Student: Which surface does this antibody Fv cover? The target is the core-binding domain of the tyrosine recombinase XerC from Mycobacterium bovis.

Target: MQAILDEFDEYLALQCGRSVHTRRAYLGDLRSLFAFLADRGSSLDALTLSVLRSWLAATAGAGAARTTLARRTSAVKAFTAWAV

Starting design: VH: QVQLVQSGGEVKKPGASVKVSCKASGYRFLLRYISWVRQAPGQGLEWMGWIFPNSGRTNYEQKFQGRVTMTTDTSTGTAYMELRSLTSDDTAVYYCAREMQFIFVISPAGALDVWGQGTTVTVSS VL: DIQLTQSPDSLAVSLGERATINCKSSQSLYDSDNDEDLLAWYQQKPGQPPKLLIYWASNRASGVPDRFSGSGSGTDFTLTISSLQAEDVAVYYCQQSLGGIYTFGGGTKVDIK

Co-folded model of the target and the binder:
Amino acid sequence: MQAILDEFDEYLALQCGRSVHTRRAYLGDLRSLFAFLADRGSSLDALTLSVLRSWLAATAGAGAARTTLARRTSAVKAFTAWAV
Amino acid sequence: QVQLVQSGGEVKKPGASVKVSCKASGYRFLLRYISWVRQAPGQGLEWMGWIFPNSGRTNYEQKFQGRVTMTTDTSTGTAYMELRSLTSDDTAVYYCAREMQFIFVISPAGALDVWGQGTTVTVSS
Amino acid sequence: DIQLTQSPDSLAVSLGERATINCKSSQSLYDSDNDEDLLAWYQQKPGQPPKLLIYWASNRASGVPDRFSGSGSGTDFTLTISSLQAEDVAVYYCQQSLGGIYTFGGGTKVDIK
């Protein structure tokens, strides 16, 4: 997990020109998703739309703002698009 | 360009093993499933299993459980399929194929968008 | 295990006419986790690997001519070639991927009449 996140961070910095703030936020979002999967006895290979919706619902239930939900969606979108 | 290039054809005796390689290029290897599919002469397609290179997690078709091992070398972007205890029924063309990637989804949802050229394995007594 | 039955086993169609191939699954291919029917269609010409035509029942893969279309849901699926061309002579396979275990149909050979 950490190795793939390091590679994604490098991609964001070098090929996308993303700021340190954006990269830190995106990596934090992905670590939260990975922890959510791990708590369910799963890993990245179990990422489905249903899991994504559940993770975002848990994020909202913990009091996160709409902008945080949007950023988390964007982080996962960027990560899965990078994998394409 | 995206390619899967397989190792050359092999002739084996019953009871031997074969290991076919599949060199991937032109895309991010770690997060794309690789399936192995075989086709006996004049027959249809038969799925053998997949591997997720990031974790090394595999899922094998029941028929091949215990006889097949799928691995990857992530440093070279190469997938391998080893089939043991060969019989004449294992004579086939063996393909590797990459699974299509979807936004927001990494779970295996299984369309195979890029295929290797195939490796002919002949098992003769 | 999920079984896929293709029909017909072979068909001959005149150039420019419609070809219709059916695939029937022993159980629903709807995946509630991804809200899609996990059925794909492939074309295979002699001596070549299969080529993906349709994914998730109805989505055309990149570079596939628009004369190829997929339809259906649940257990019943159809591949349609709206105007058969000479280069469409091939064997066509359906494939399911529900639950991460893949199965292919037996194939349908399409020839020009």

Tutor: A largely hydrophobic patch of helices, plus the loop from Leu44 to Thr48. All structures and outcomes here are computed, and none is confirmed by experiment. Numbering runs sequentially along each chain, not by an antibody scheme. Binder residues are marked heavy or light; unmarked ones are the target's.

Student: Heavy Tyr33 hydrogen-bonds to Asp45's backbone, and heavy Phe102 grazes Thr80. Would heavy Y33V with F102L leave binding unaffected?

Tutor: No, predicted binding drops. Heavy Leu102 still grazes Thr80, but heavy Val33 makes no lasting contact, probably being too short. The starting sequence remains the working design.

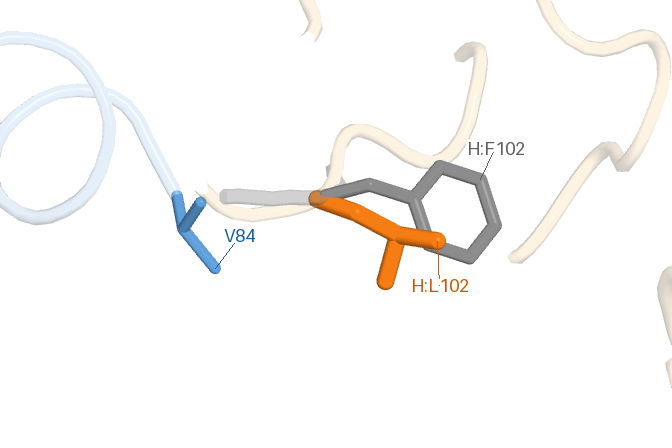
Heavy F102L near Val84, with the old side chain gray, the new one orange and target residues blue. Only one of the repeated predictions is pictured each time, with dashes for its possible hydrogen bonds; the text counts only contacts that most of the models share.

Student: Heavy Phe104 nestles among Leu49, Leu52, Thr73, Val76 and Lys77. Heavy Ile106 contacts Leu44, Leu47 and Thr80. Should I expect heavy F104L with I106R to boost binding?

Tutor: No, expect a steep decline, with no reliable pose. Shrinking one hydrophobic side chain and charging another may both hurt.

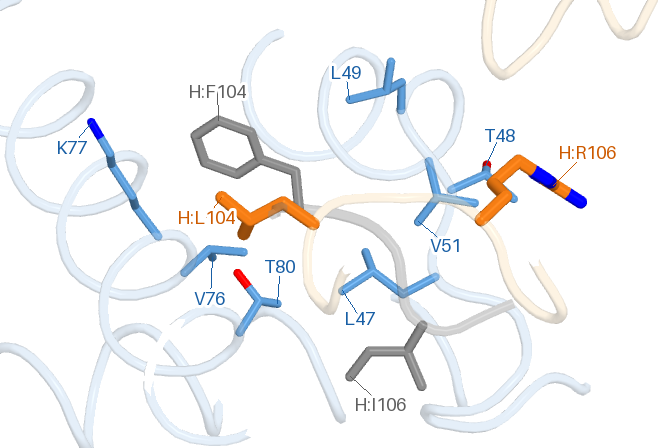
Heavy F104L and I106R overlaid on the earlier pose, near Leu47, Leu49, Val76 and Thr80.

Student: Heavy Leu30 touches Ile4. Light Asp33 touches Thr48 and makes backbone hydrogen bonds with Leu49 and Ser50. Does heavy L30Y with light D33F make the binder stickier?

Tutor: No, less sticky in the prediction. Both rings keep the packing, but the Leu49 bond goes, perhaps because added bulk shifts the loops.

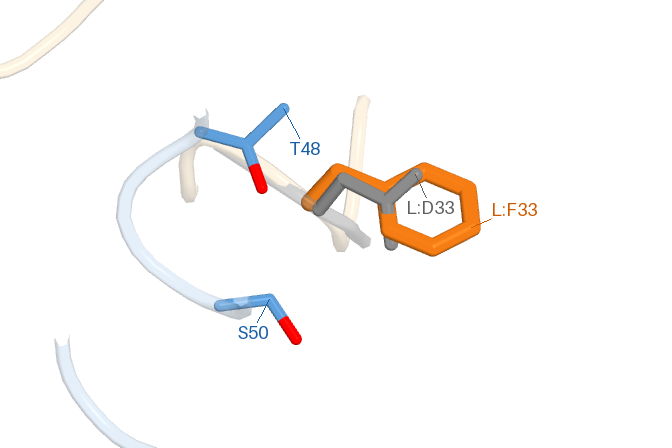
Light D33F beside Thr48 and Ser50.

Student: Heavy Arg57 salt-bridges Asp45, and heavy Gln101 contacts Ala83 and Val84. Assess whether heavy R57Y with Q101M gains or loses affinity.

Tutor: It is predicted to gain, and becomes the working design. Heavy Tyr57 only brushes Asp45, while heavy Met101 adds Thr80. Methionine's flexible, nonpolar chain plausibly outweighs the lost bridge, though neither edit appears alone.

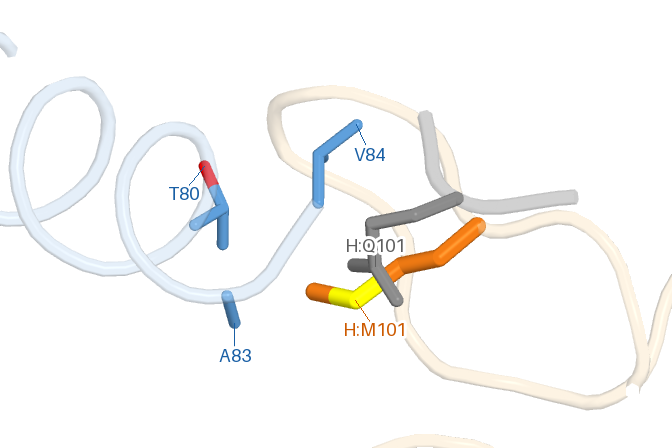
Heavy Q101M beside Thr80, Ala83 and Val84.

Student: Heavy Ser107 touches Ala46 and pairs backbones with Asp45 and Leu47. Is heavy S107D worth it, alongside F104L in the Leu52 pocket?

Tutor: Probably not; predicted binding falls sharply, and the pose is uncertain. Leucine may underfill the pocket, and Asp45 may repel the new aspartate.

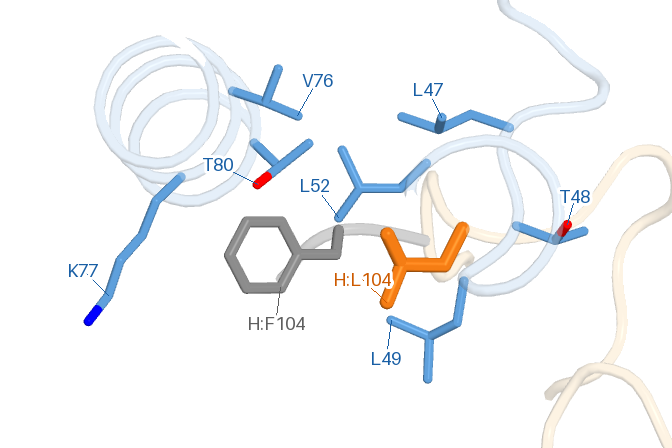
Heavy F104L overlaid on the earlier pose, near Leu49, Leu52, Val76 and Lys77.

Student: Heavy Ile103 rests against Lys77 and Ala81, and heavy Pro108 skims Asp45. Is it true that heavy I103W with P108K changes nothing?

Tutor: No, modelled binding drops heavily, leaving no dependable pose. Tryptophan could crowd the helix, or losing proline could loosen heavy CDR3.

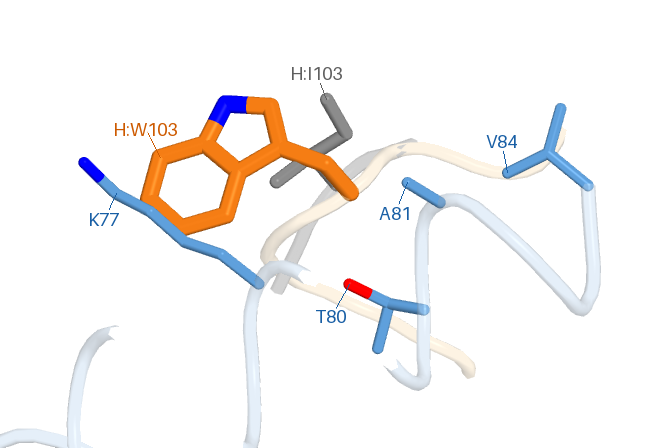
Heavy I103W near Lys77, Thr80, Ala81 and Val84.

Student: Heavy Asn54 grazes Met1 and Ile4, and heavy Tyr57 brushes Asp45. Should I expect a boost from heavy N54L with Y57R?

Tutor: Yes, a boost is predicted, and both edits join the working design. Heavy Leu54 packs against Met1, and heavy Arg57 restores the Asp45 salt bridge. Either the nonpolar contact or the charge pairing could be responsible.

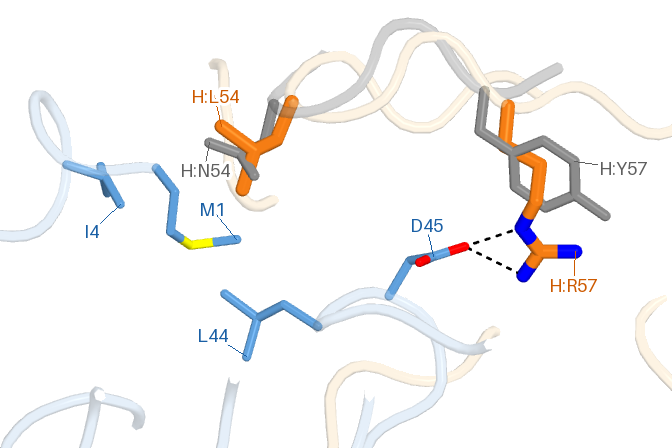
Heavy N54L and Y57R near Met1, Ile4, Leu44 and Asp45.

Student: Heavy Val105 touches Leu49. Light Asp33 touches Thr48 and still bonds to Ser50's backbone. Does heavy V105L with light D33P make it stickier?

Tutor: No, it is computed to be less sticky. Heavy Leu105 shifts to Thr48, and light Pro33 merely skims Leu49 and Ser50. Proline's rigid backbone may prevent the Ser50 bond.

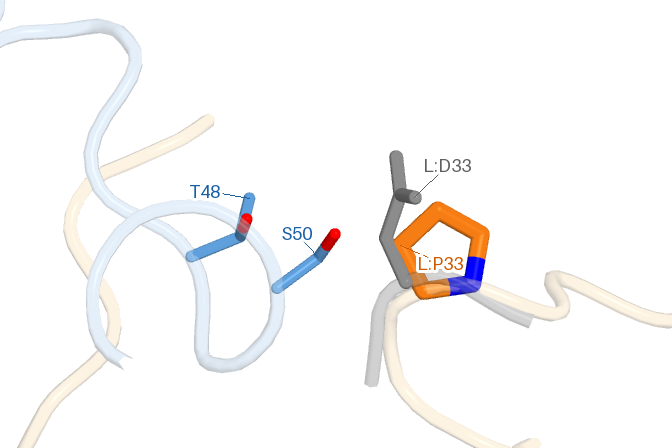
Light D33P beside Thr48 and Ser50.

Student: Heavy Phe104 fills its pocket, with heavy Val105 against Leu49. Does affinity rise or fall with heavy F104T and V105I?

Tutor: A large loss is predicted. Heavy Ile105 keeps Leu49. Heavy Thr104 retains the position's backbone bond to Thr80 but lets go of Leu49, Thr73 and Val76, suggesting an underfilled pocket.

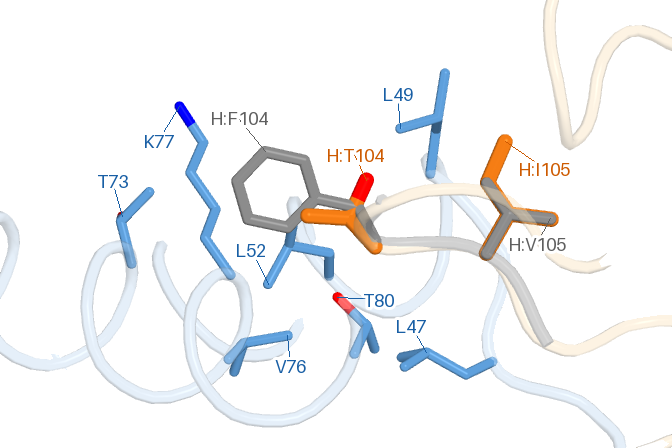
Heavy F104T and V105I near Leu49, Leu52, Thr73 and Val76.

Student: Heavy Leu31 contacts Ile4, Phe79 and Ala83, and heavy Leu54 contacts Met1. I'm thinking about heavy L31F with L54N. Worth it?

Tutor: Probably not; binding is predicted to fall. Heavy Phe31 adds Leu44 and Trp82, but heavy Asn54 loses Met1, and the hold on Asp45 thins. Those losses may outweigh the extra packing.

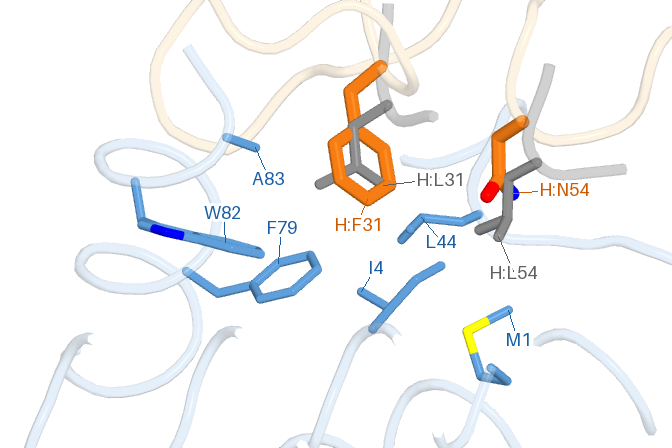
Heavy L31F and L54N near Met1, Ile4, Phe79 and Trp82.

Student: Heavy Ser55 only just reaches Asp45. Would heavy S55N leave binding unaffected?

Tutor: Yes, essentially unaffected in the prediction, so the working design stays. Heavy Asn55 hydrogen-bonds to Ser43 and Asp45, but such bonds may simply replace bonds to water.

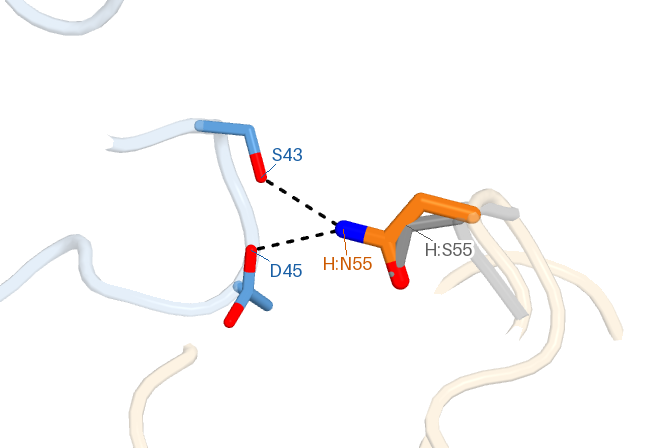
Heavy S55N beside Ser43 and Asp45.

Student: Heavy Tyr33 both packs against and bonds to Asp45. Heavy Met101 spans Thr80, Ala83 and Val84. Should heavy Y33N with M101V boost binding?

Tutor: No, expect a decline. Heavy Asn33 has no stable contact, and heavy Val101 loses Thr80. Both seem to lack the reach.

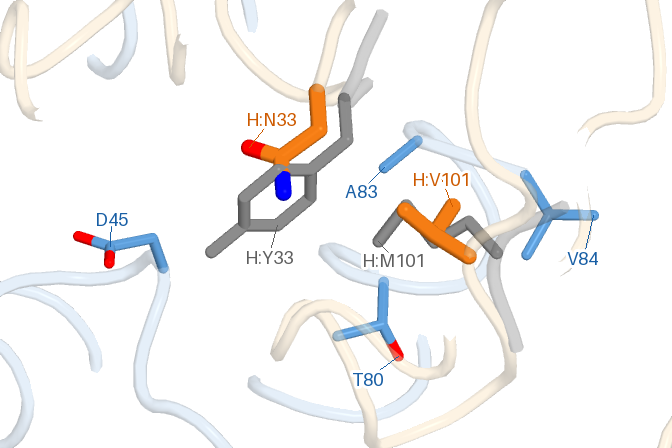
Heavy M101V and Y33N near Asp45, Thr80, Ala83 and Val84.

Student: Heavy Arg28 salt-bridges Glu7 and touches Trp82 and Ala83. Heavy Ser107 pairs with the Asp45 and Leu47 backbones. Is the binder stickier with heavy R28F and S107L?

Tutor: No, far less sticky, as modelled. Heavy Phe28 gains Ile4 but forfeits the bridge, and heavy Leu107 trades both backbone bonds for Thr48 contact. Nonpolar packing apparently cannot replace those polar links.

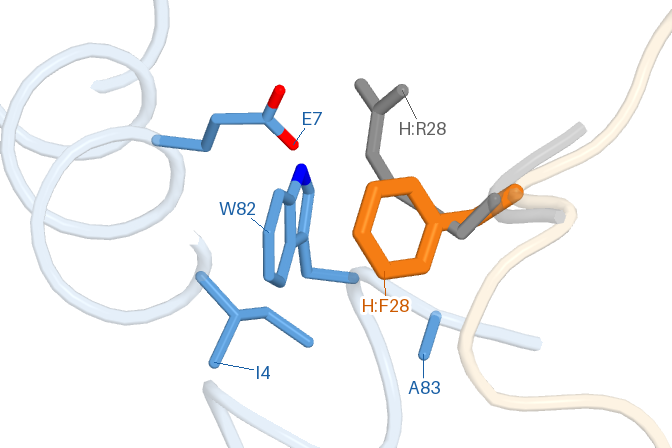
Heavy R28F near Ile4, Glu7, Trp82 and Ala83.

Student: Heavy Leu31 sits against Ile4, Phe79 and Ala83, while heavy Phe102 skims Thr80 and Val84. Assess heavy L31S with F102P.

Tutor: Predicted affinity falls a long way, without a trustworthy pose. Serine may leave a hydrophobic hollow empty, and proline may distort heavy CDR3.

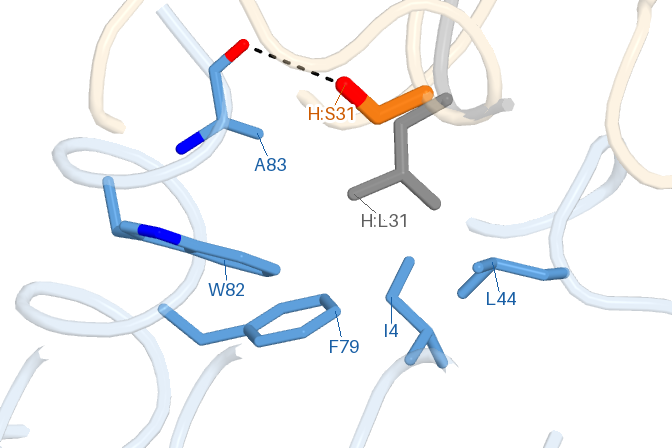
Heavy L31S near Ile4, Phe79, Trp82 and Ala83.

Student: With heavy Tyr33 on Asp45 and heavy Phe104 in its pocket, is heavy Y33S plus F104W worth it?

Tutor: Probably not; a fall in binding is predicted. Heavy Ser33 loses Asp45. Heavy Trp104 gains a hydrogen bond to Thr73's backbone but loses Leu49. Either loss could matter.

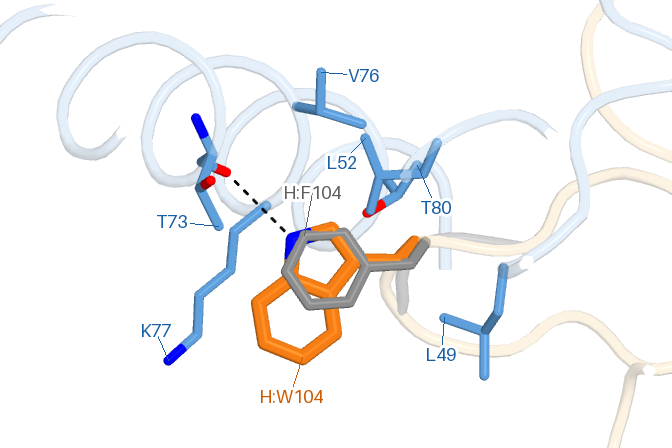
Heavy F104W among Leu49, Leu52, Thr73 and Val76.

Student: Heavy Phe52 leans on Asp45, and heavy Phe104 on Leu52 and its neighbors. Would heavy F52Y with F104D leave binding unchanged?

Tutor: No, computed binding plunges, and no convincing pose emerges. Burying a charge in that hydrophobic pocket is the likelier culprit.

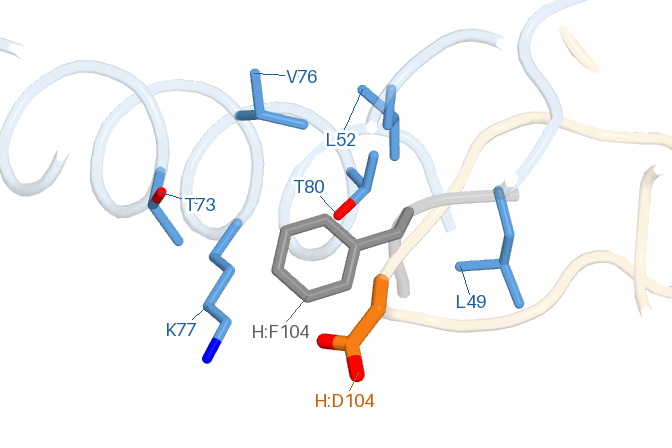
Heavy F104D among Leu49, Leu52, Val76 and Lys77.

Student: Should I expect a boost from heavy F104W alone, replacing the ring between Leu49 and Val76?

Tutor: No, expect a decline. Tryptophan again bonds to Thr73's backbone and loses Leu49. This variant isolates the edit, suggesting that the larger ring fits less well.

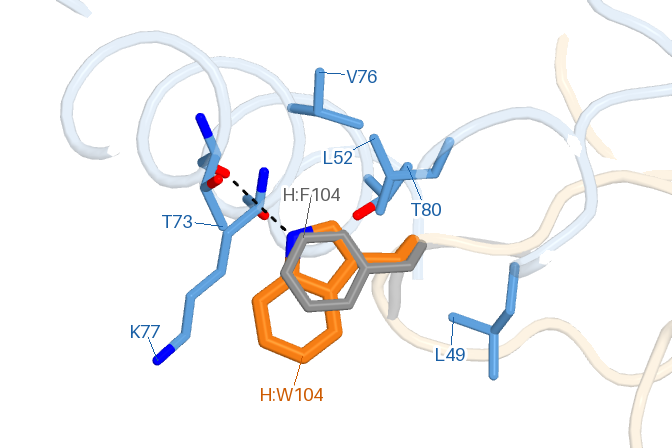
Heavy F104W near Leu49, Thr73, Val76 and Thr80.

Student: Heavy Glu99 has no steady contact with the target. Does heavy E99I make the binder stickier?

Tutor: Yes, it is predicted to be stickier, and the edit is kept. Heavy Ile99 makes no steady contact either, though heavy Arg57 now also packs against Asp45. Contacts hardly explain the gain; removing a negative charge or steadying the loop might.

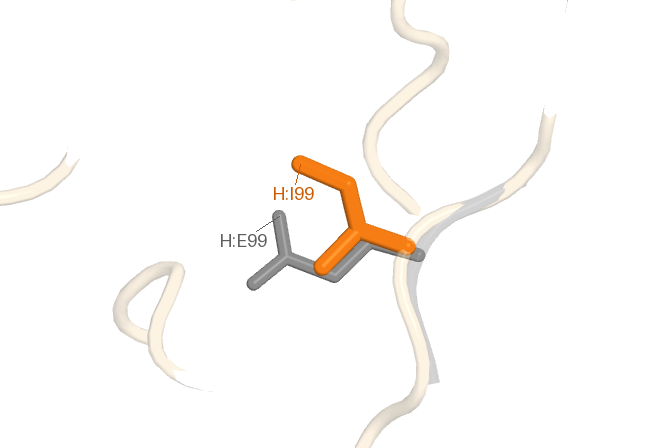
Heavy E99I, with no target residue close enough to draw.

Student: Which design is best overall?

Tutor: This last one, carrying heavy N54L, E99I and Q101M. Its predicted binding is far better than the start's, with a confidently modelled interface.

Final design: VH: QVQLVQSGGEVKKPGASVKVSCKASGYRFLLRYISWVRQAPGQGLEWMGWIFPLSGRTNYEQKFQGRVTMTTDTSTGTAYMELRSLTSDDTAVYYCARIMMFIFVISPAGALDVWGQGTTVTVSS VL: DIQLTQSPDSLAVSLGERATINCKSSQSLYDSDNDEDLLAWYQQKPGQPPKLLIYWASNRASGVPDRFSGSGSGTDFTLTISSLQAEDVAVYYCQQSLGGIYTFGGGTKVDIK

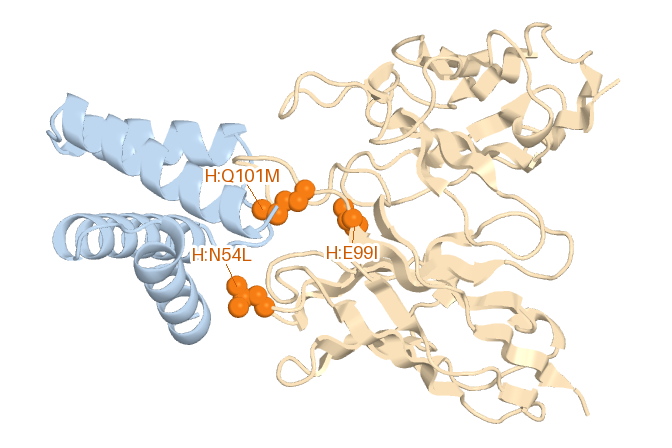
The final complex, target pale blue and binder pale orange, with side chains changed from the start as orange spheres.

Student: What does this target want from a binder?

Tutor: The predictions favor a hydrophobic heavy-chain core. That means heavy Phe104 in the Leu49, Leu52 and Val76 pocket, flanked by heavy Ile103 and Ile106, with heavy Met101 reaching Thr80, heavy Leu31 against Phe79 and heavy Leu54 on Met1. Heavy Ile99 is preferred to glutamate, apparently indirectly.

Around that core, they favor heavy Arg28 and Arg57 opposite Glu7 and Asp45, heavy Tyr33 long enough to reach Asp45, and a small heavy Ser107 pairing backbones with the target's loop.

They disfavor resizing heavy Phe104, shortening heavy Tyr33, and putting charges or prolines into the hydrophobic stretch of heavy CDR3. Most edits come in pairs, so only the preferences for heavy Phe104 over tryptophan and heavy Ile99 over glutamate rest on single edits.